A surface that mixes small hydrophobic patches with charged and polar groups poses a chemical problem: a binder has to cover the nonpolar atoms while offering partners to the polar ones it shields from water. The target here, a winged helix-turn-helix domain-containing protein from an unclassified Psychrobacter, presented such a surface across its helices, strands and loops.

The target sequence, possibly a single domain of that protein: MTKQTQNQIIKEHLLTGQPITSWQAITEYRITRLAKCIHELRKAGMNIQSKTVKDNGKHFSRYWVNKADDEVNNYE

The starting binder, an antibody Fv: VH: EVKLVESGGGLVQPGGSLRLSCATSGFTFSNYHMAWVRQPPGKALEWLAFILTPSLRNTTDYSASVKGRFTISRDNSQSILYLQMNTLRAEDSATYYCARFDVRSLSSGYWGQGTLVTVSA VL: QVLMTQTPLSLPVSLGDQASISCRSSQSLDEHFLSLFLEWYLQKPGQSPKLLIYKASNRFSGVPDRFSGSGSGTDFTLKISRVEAEDLGVYYCFQLLFLRGTFGGGTKLEIK

In silico complex, binder last:
């Protein structure tokens, strides 16, 4: 999977308003370097929030964007 | 006039298999997430499986109750959603609905009429 | 998995009454002040579910303004200000955090 394609998948996911974790990126999209995708998307202007969360003794990065309810753009 | 029409339900013995179809029209199928939801007679709705758009690689997820036995899939060229059900059990007896999820709100304003699956000896 | 607990299981009313239905999630649905992926559905006898409320408080197209949704975190409420005969049926809450959906157990709104 090319770097550009990986960034596009993560961008499209975040623009749904759903959060994403490093584990979810691996298991759902086979993207092993989520933090790199997030860095590049932030440089491209996306206001991506993040938090380290603990679940079952494991630590994960969680990422999301705040989405305006009336945004016209969609992920079609 | 968005339409979703389920088919393929029927009577089947335990351990058997069925494939449900959801024929869709009136919208660009590949732009929407799709789901299967079931309802046993007289009981609550149960979320079964979700499949994302091709732009998210048709990624799938399942409830624990059907994971490993059921497979959701989509034919984006024919605008048809499928549910392959294997190793059927009596508790799988239900009306099965397909539902279209709006990509922006992630809400399901459009459901089919349902197809009945009965699993009995 | 997020569990959704609805109360009451049955809500008998007279026409014209106000009705209130509660839904509680096993984990917060708005941890980051995002749009909530919490919805309310009505299923009338013999029919498919119909979407009433999405993102906790937004009425779906064609839904009368006597329906209102509220809540945040783990506690959500659907209110019907003046129950009409067409409002009778079973109400479900539904959540879709992390694209993993869960329905509540349902609340039957019926004439007492």

Every structure and effect on binding described here was computed rather than measured. Binder residues carry H: for the heavy chain or L: for the light chain and are numbered sequentially along each; residues without a prefix belong to the target. Each round tested substitutions on the parent, the best design up to that point.

Round 1 combined H:L56F, L:E31W and L:L99N. In CDR-H2, H:Leu56 lay against Ile9, Glu12, His13 and Tyr29. In CDR-L3, L:Leu99 touched Gln18 and made a backbone hydrogen bond to it, while L:Glu31 in CDR-L1 had no steady partner. Predicted binding was far weaker. The variant could not be placed reliably on the target. Either leucine may have been needed for packing, but the effects could not be separated.

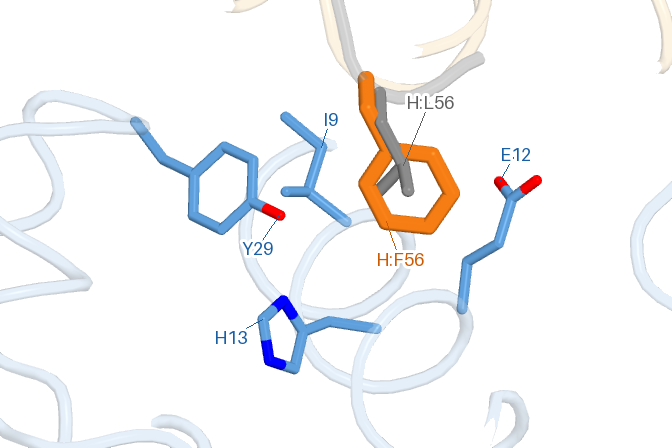
H:L56F overlaid on the parent's pose, with the old side chain gray, the new one orange, and target residues Ile9, Glu12, His13 and Tyr29 blue. Only one of the repeated predictions is pictured each time, with dashes for its possible hydrogen bonds; the description keeps to bonds found in a majority of the models.

Round 2 tried H:R57W, L:F37L and L:K55N. H:Arg57 in CDR-H2 contacted Met1 and Ile9, L:Phe37 in CDR-L1 covered Gly17 and Gln18, and L:Lys55 in CDR-L2 formed a salt bridge with Asp69. This variant ranked far worse. No dependable pose emerged, perhaps because an aromatic contact and a charge pair were given up together.

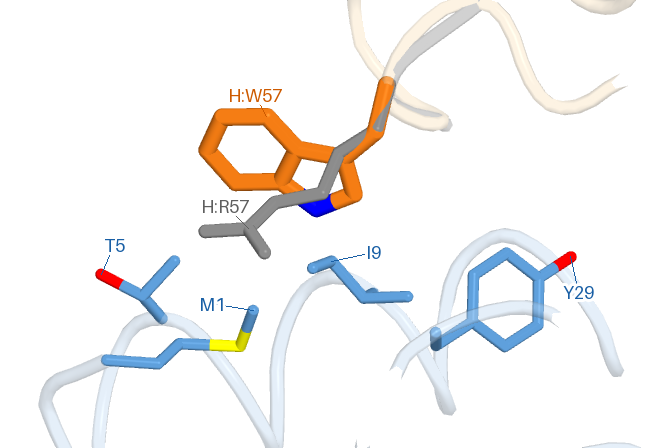
H:R57W overlaid on the parent's pose beside Met1, Thr5, Ile9 and Tyr29.

In round 3, H:S55W replaced a CDR-H2 serine that grazed Ile9 and Glu12, and L:H32F replaced a CDR-L1 histidine with no regular contact. The pair was expected to reduce affinity. The binding geometry became uncertain, so crowding of the helix by tryptophan remained only a guess.

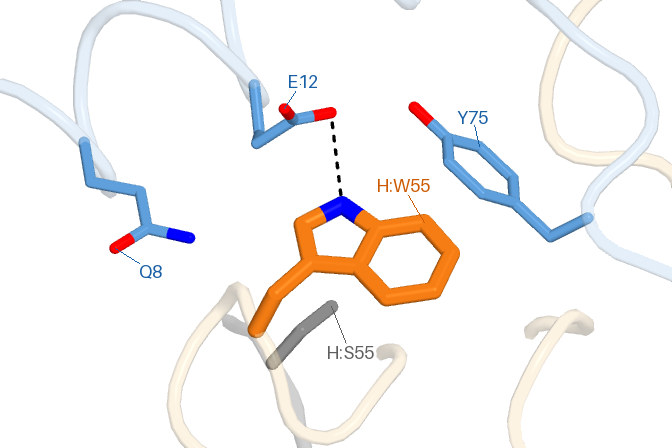
H:S55W with Gln8, Glu12 and Tyr75.

Round 4 paired H:L56Y with L:L99Q, changing the leucines that met the helical patch around Ile9 and the loop residue Gln18, respectively. The result was computed to be strongly unfavorable, and no trustworthy complex was obtained. Together with round 1, this suggested that at least one of these sites preferred a compact aliphatic side chain.

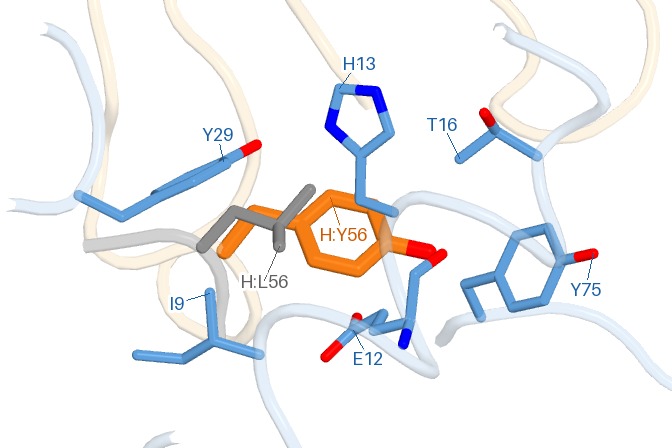
H:L56Y overlaid on the parent's pose among Ile9, Glu12, His13, Thr16, Tyr29 and Tyr75.

Round 5 introduced H:L106D and L:L96F. H:Leu106 in CDR-H3 rested on Thr16 and Gln18, and L:Leu96 in CDR-L3 bonded to Gln18 through its backbone. Predicted binding was essentially unchanged, and the starting design remained the parent. The aspartate made no steady contact, whereas the phenylalanine kept the hydrogen bond. Main-chain bonds can survive a change of side chain, and the lost packing may have been either minor or compensated.

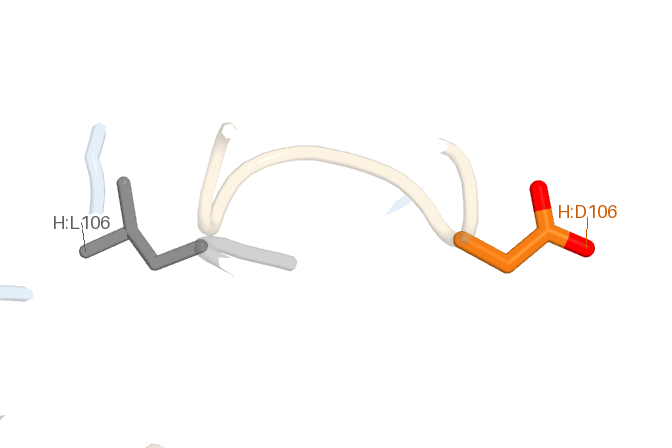
H:L106D, with the parent overlaid on the variant's pose and no target residue near enough to draw.

Round 6 brought together H:L56G, H:R104I and L:F98L. H:Leu56 occupied the helical patch, H:Arg104 in CDR-H3 brushed Thr16, Glu71 and Val72, and L:Phe98 in CDR-L3 lay on Pro19 with a backbone bond to Gln18. The variant was predicted to bind far worse, and its position on the target was unresolved. Glycine offers no side chain to pack, and leucine lacks the flat face that an aromatic ring presents to proline; either loss could have contributed.

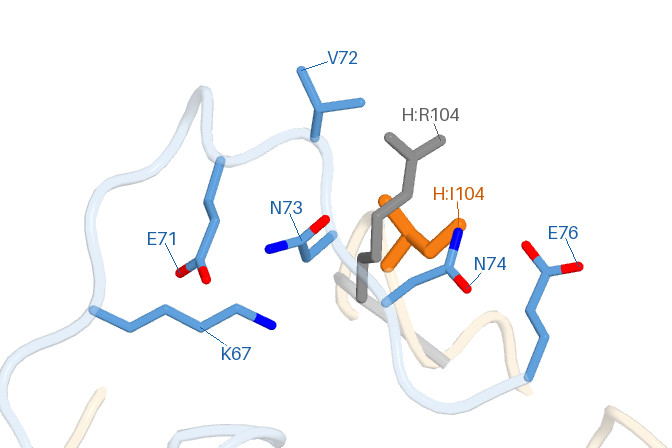
H:R104I overlaid on the parent's pose near Lys67, Glu71, Val72, Asn73, Asn74 and Glu76.

Round 7 tested L:F37H alone, altering the ring over Gly17 and Gln18. It ranked worse, with no reliable pose. Because glycine leaves the main chain exposed, a broad nonpolar ring can lie close against it, and the smaller, more polar imidazole probably served less well.

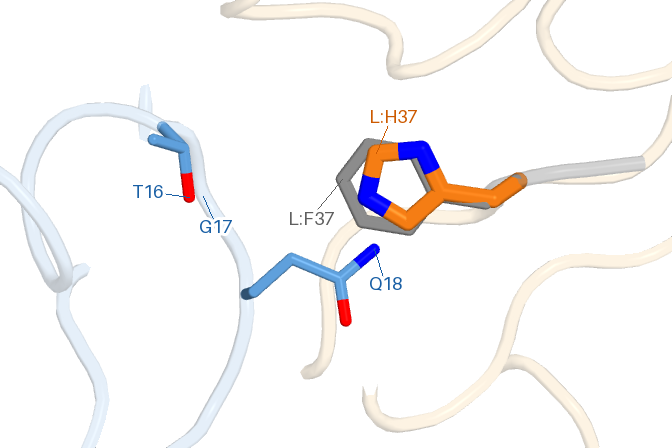
L:F37H overlaid on the parent's pose beside Thr16, Gly17 and Gln18.

Round 8 made H:R100T and H:R104Q in CDR-H3 and L:D30E in CDR-L1. Of the old residues, only H:Arg104 reached the target, lightly touching Thr16, Glu71 and Val72. The set was expected to enhance affinity, and the variant became the parent. H:Gln104 made a backbone hydrogen bond with Lys67, while the other two positions still lacked steady contacts. The pose shifted: H:Ser55 met Glu12, and L:Phe98 gained packing and a backbone bond with Gln24, although H:Arg57 left Met1 and H:Leu106 left Gln18. Removing positive charge may have eased the approach to Lys67, but no substitution was tested alone.

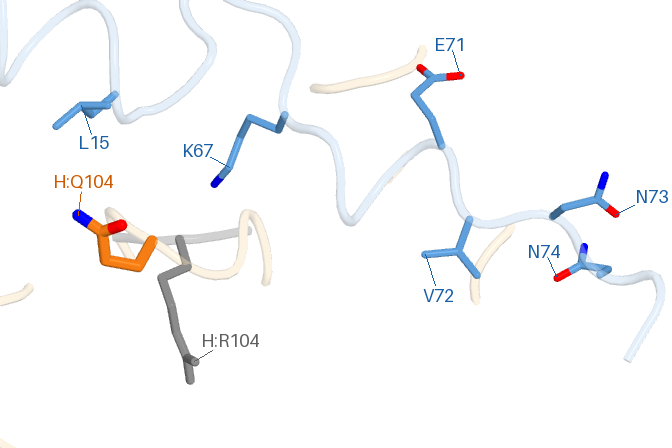
H:R104Q with Leu15, Lys67, Glu71, Val72, Asn73 and Asn74.

Round 9 applied H:Q104R, L:E31I and L:L99N. H:Gln104 held its bond with Lys67, L:Glu31 had no regular partner, and L:Leu99 both touched and bonded to Gln18. Predicted binding became much weaker, and the complex could not be modelled with confidence. Restoring arginine may have undone the previous gain, though a polar amide in place of L:Leu99 was also a suspect, as in rounds 1 and 4.

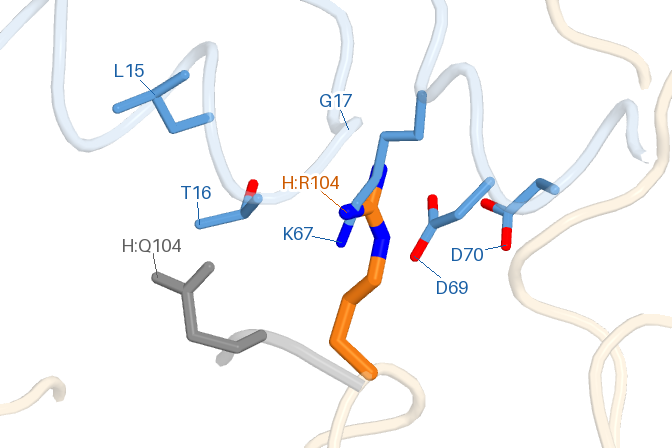
H:Q104R overlaid on the parent's pose near Leu15, Thr16, Gly17, Lys67, Asp69 and Asp70.

Round 10 combined H:L106M with L:L29D. By then H:Leu106 only skimmed Thr16, and L:Leu29 in CDR-L1 had no lasting contact. The pair was computed to be favorable, and both were carried forward. H:Met106 packed against Thr16 and Gln18, and L:Asp29 formed salt bridges with Lys51 and Arg62. As the binder shifted, L:Glu31 paired with Lys51 and touched Trp64, and H:Asp102 reached Tyr75. CDR-H2 gave up packing between H:Ser55 and Glu12, H:Leu56 and His13, and H:Arg57 and Ile9. Carboxylates facing the basic strands offered a plausible explanation, as did the flexible reach of methionine, and their shares remained unknown.

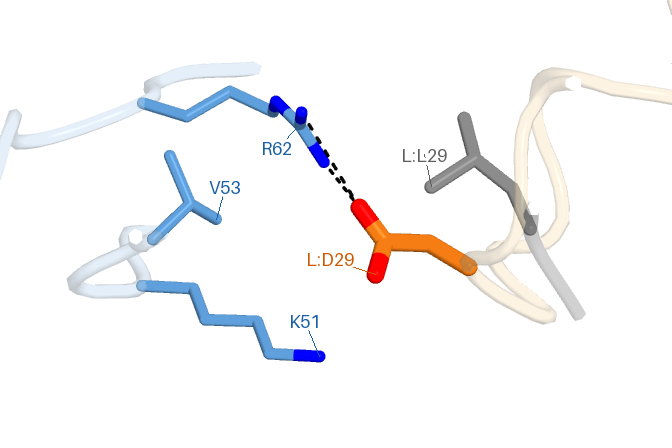
L:L29D with Lys51, Val53 and Arg62.

Round 11 tested L:F33W and L:L97M. L:Phe33 in CDR-L1 sat against Pro19, Arg62 and Trp64, while L:Leu97 in CDR-L3 just reached Gln18. The variant ranked far worse. Tryptophan kept the same partners and methionine met Pro19, but L:Asp29 lost Lys51, L:Glu31 lost Trp64, and L:His32 lost a hydrogen bond to the Lys67 backbone. The new side chains may have fitted locally at the cost of displacing the rest of CDR-L1.

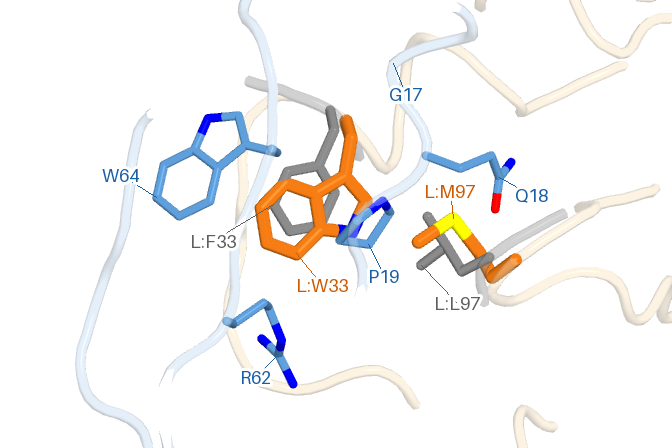
L:F33W and L:L97M with Gly17, Gln18, Pro19, Arg62 and Trp64.

Round 12 introduced L:L36S, L:Y54E and L:L99W. L:Leu36 in CDR-L1 leaned on Lys67, the framework residue L:Tyr54 grazed Asn73, and L:Leu99 now contacted His13 and Glu28 while retaining its backbone bond to Gln18. The design was predicted to bind worse. Serine and glutamate made no steady contacts. Tryptophan kept the backbone bond, hydrogen-bonded to His13 and Tyr29, and lay against His13, Thr16 and Gln18. The pose moved, with gains including a salt bridge from L:Arg100 to Glu28, but heavy-chain contacts with Tyr29, Tyr75 and Gln18 were lost. The losses apparently outweighed what the well-connected indole added.

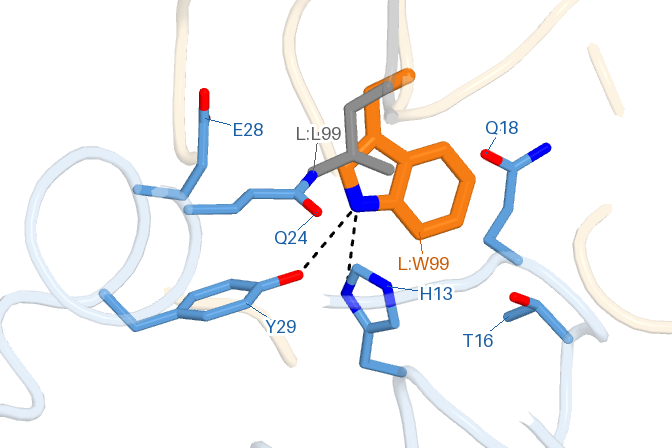
L:L99W with His13, Thr16, Gln18, Gln24, Glu28 and Tyr29.

In round 13, L:F37G and L:K55R changed the ring on Gly17 and Gln18 and the lysine resting against Asp69. They were expected to reduce affinity sharply. No convincing pose was found. Since arginine preserved the charge, and rounds 2 and 7 had also replaced L:Phe37, the missing ring seemed the likelier cause.

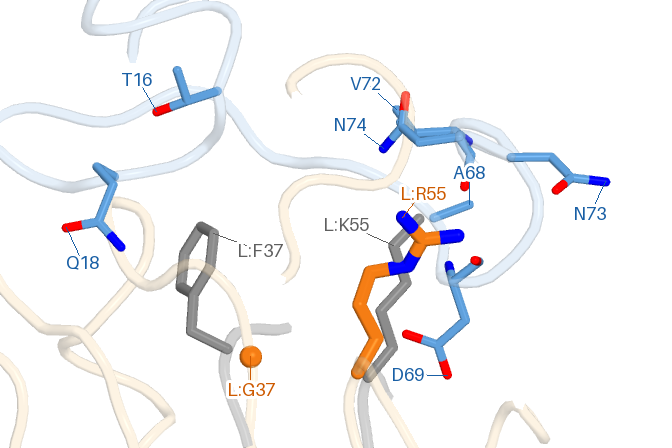
L:K55R and L:F37G overlaid on the parent's pose near Thr16, Gln18, Ala68, Asp69, Val72, Asn73 and Asn74.

Round 14 made the single substitution L:L99Y, at the leucine that touched His13 and Glu28 and bonded to Gln18. Predicted binding was far weaker, and the pose became unreliable. This isolated the position as a sensitive one. Size alone was a poor explanation, because the larger tryptophan had been accommodated in round 12; leucine's branched, nonpolar shape probably suited the site best.

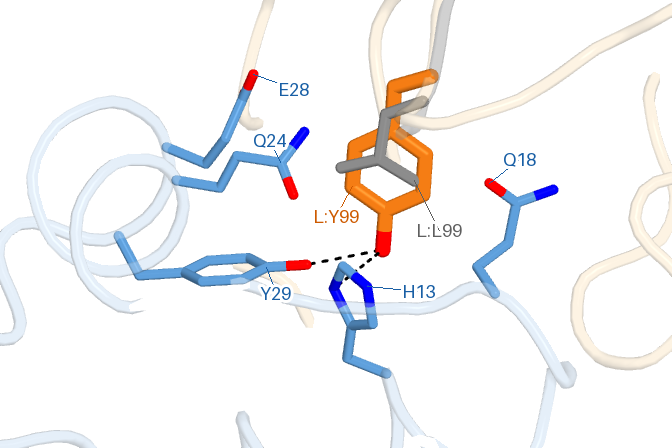
L:L99Y with His13, Gln18, Gln24, Glu28 and Tyr29.

Round 15 combined L:L36P, L:Y54D and L:L96N. The old residues had, respectively, packed against Lys67, brushed Asn73 and made a backbone bond to Gln18. The combination was computed to be highly unfavorable. Asparagine kept that bond, but proline and aspartate found no steady partners. In a shifted pose, CDR-H2 regained contacts with His13 and Ile9 and L:Phe37 reached Pro19, while H:Asp61 left Glu28, H:Asp102 left Tyr75 and L:Asp29 lost its bridge to Lys51. As in round 12, losing L:Leu36 or putting an acid in place of L:Tyr54 may have unsettled the interface.

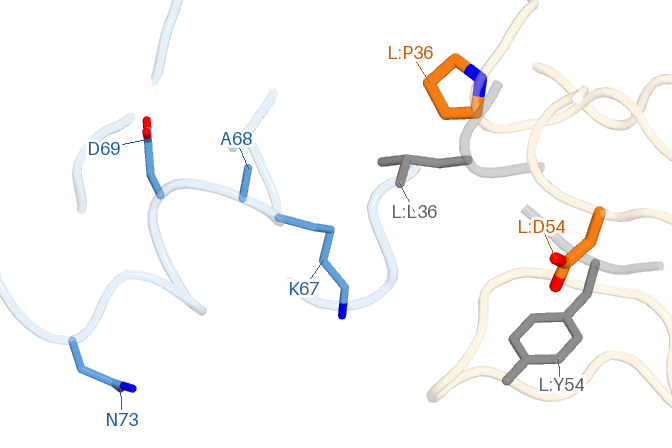
L:Y54D and L:L36P with Lys67, Ala68, Asp69 and Asn73.

Round 16 tested H:V103A, at a CDR-H3 valine in faint contact with Thr16. The variant ranked better and was kept. Alanine touched Thr16 just as faintly, and L:Asn58 lost a hydrogen bond to the Asp69 backbone, so the contacts did not explain the gain.

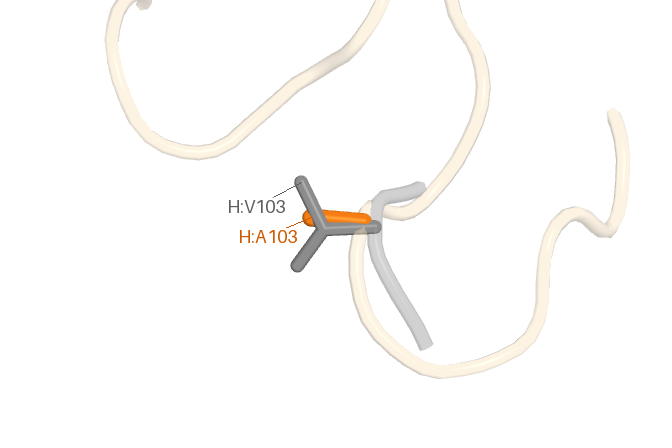
H:V103A, with no target residue near enough to draw.

The round 16 design was the best overall. It carried H:R100T, H:V103A, H:R104Q, H:L106M, L:L29D and L:D30E, ranked far better than the start, and had a confidently modelled interface.

Its sequence: VH: EVKLVESGGGLVQPGGSLRLSCATSGFTFSNYHMAWVRQPPGKALEWLAFILTPSLRNTTDYSASVKGRFTISRDNSQSILYLQMNTLRAEDSATYYCATFDAQSMSSGYWGQGTLVTVSA VL: QVLMTQTPLSLPVSLGDQASISCRSSQSDEEHFLSLFLEWYLQKPGQSPKLLIYKASNRFSGVPDRFSGSGSGTDFTLKISRVEAEDLGVYYCFQLLFLRGTFGGGTKLEIK

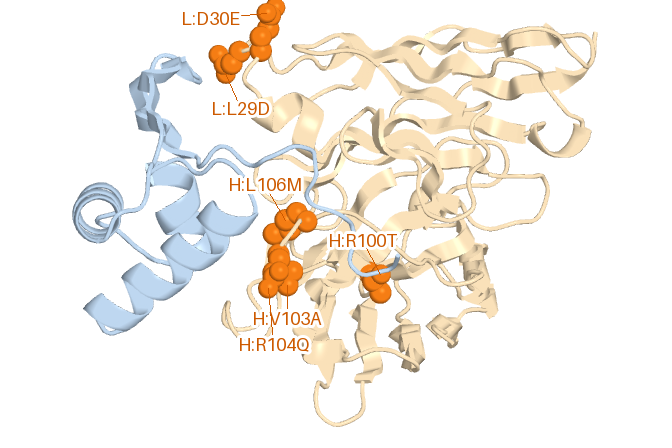
The whole final complex, with the target pale blue, the binder pale orange and side chains that differ from the start as orange spheres.

The predictions favored a light chain closely fitted to the target loop from Gly17 to Pro19. That meant phenyl rings at L:Phe33, L:Phe37 and L:Phe98, an aliphatic side chain at L:Leu99, and CDR-L3 backbone hydrogen bonds to Gln18. The evidence was firmest for L:Phe37 and L:Leu99, each of which was replaced on its own. Around this core, the preferred design placed the acidic L:Asp29 and L:Glu31 toward the basic patch of Lys51 and Arg62, and kept H:Leu56 on the helix and L:Leu36 along Lys67. Its CDR-H3 was less positive, with neutral H:Gln104, flexible H:Met106 and small H:Ala103, of which only the alanine was tested separately.

The predictions argued against shrinking L:Phe37 or making it polar, and against aromatic or amide replacements for L:Leu99. Less directly, they disfavored enlarging L:Phe33, replacing H:Leu56 or L:Leu36, and making L:Tyr54 acidic. What they favored throughout was preserving the close fit around Gln18 while matching the target's charges at its edges.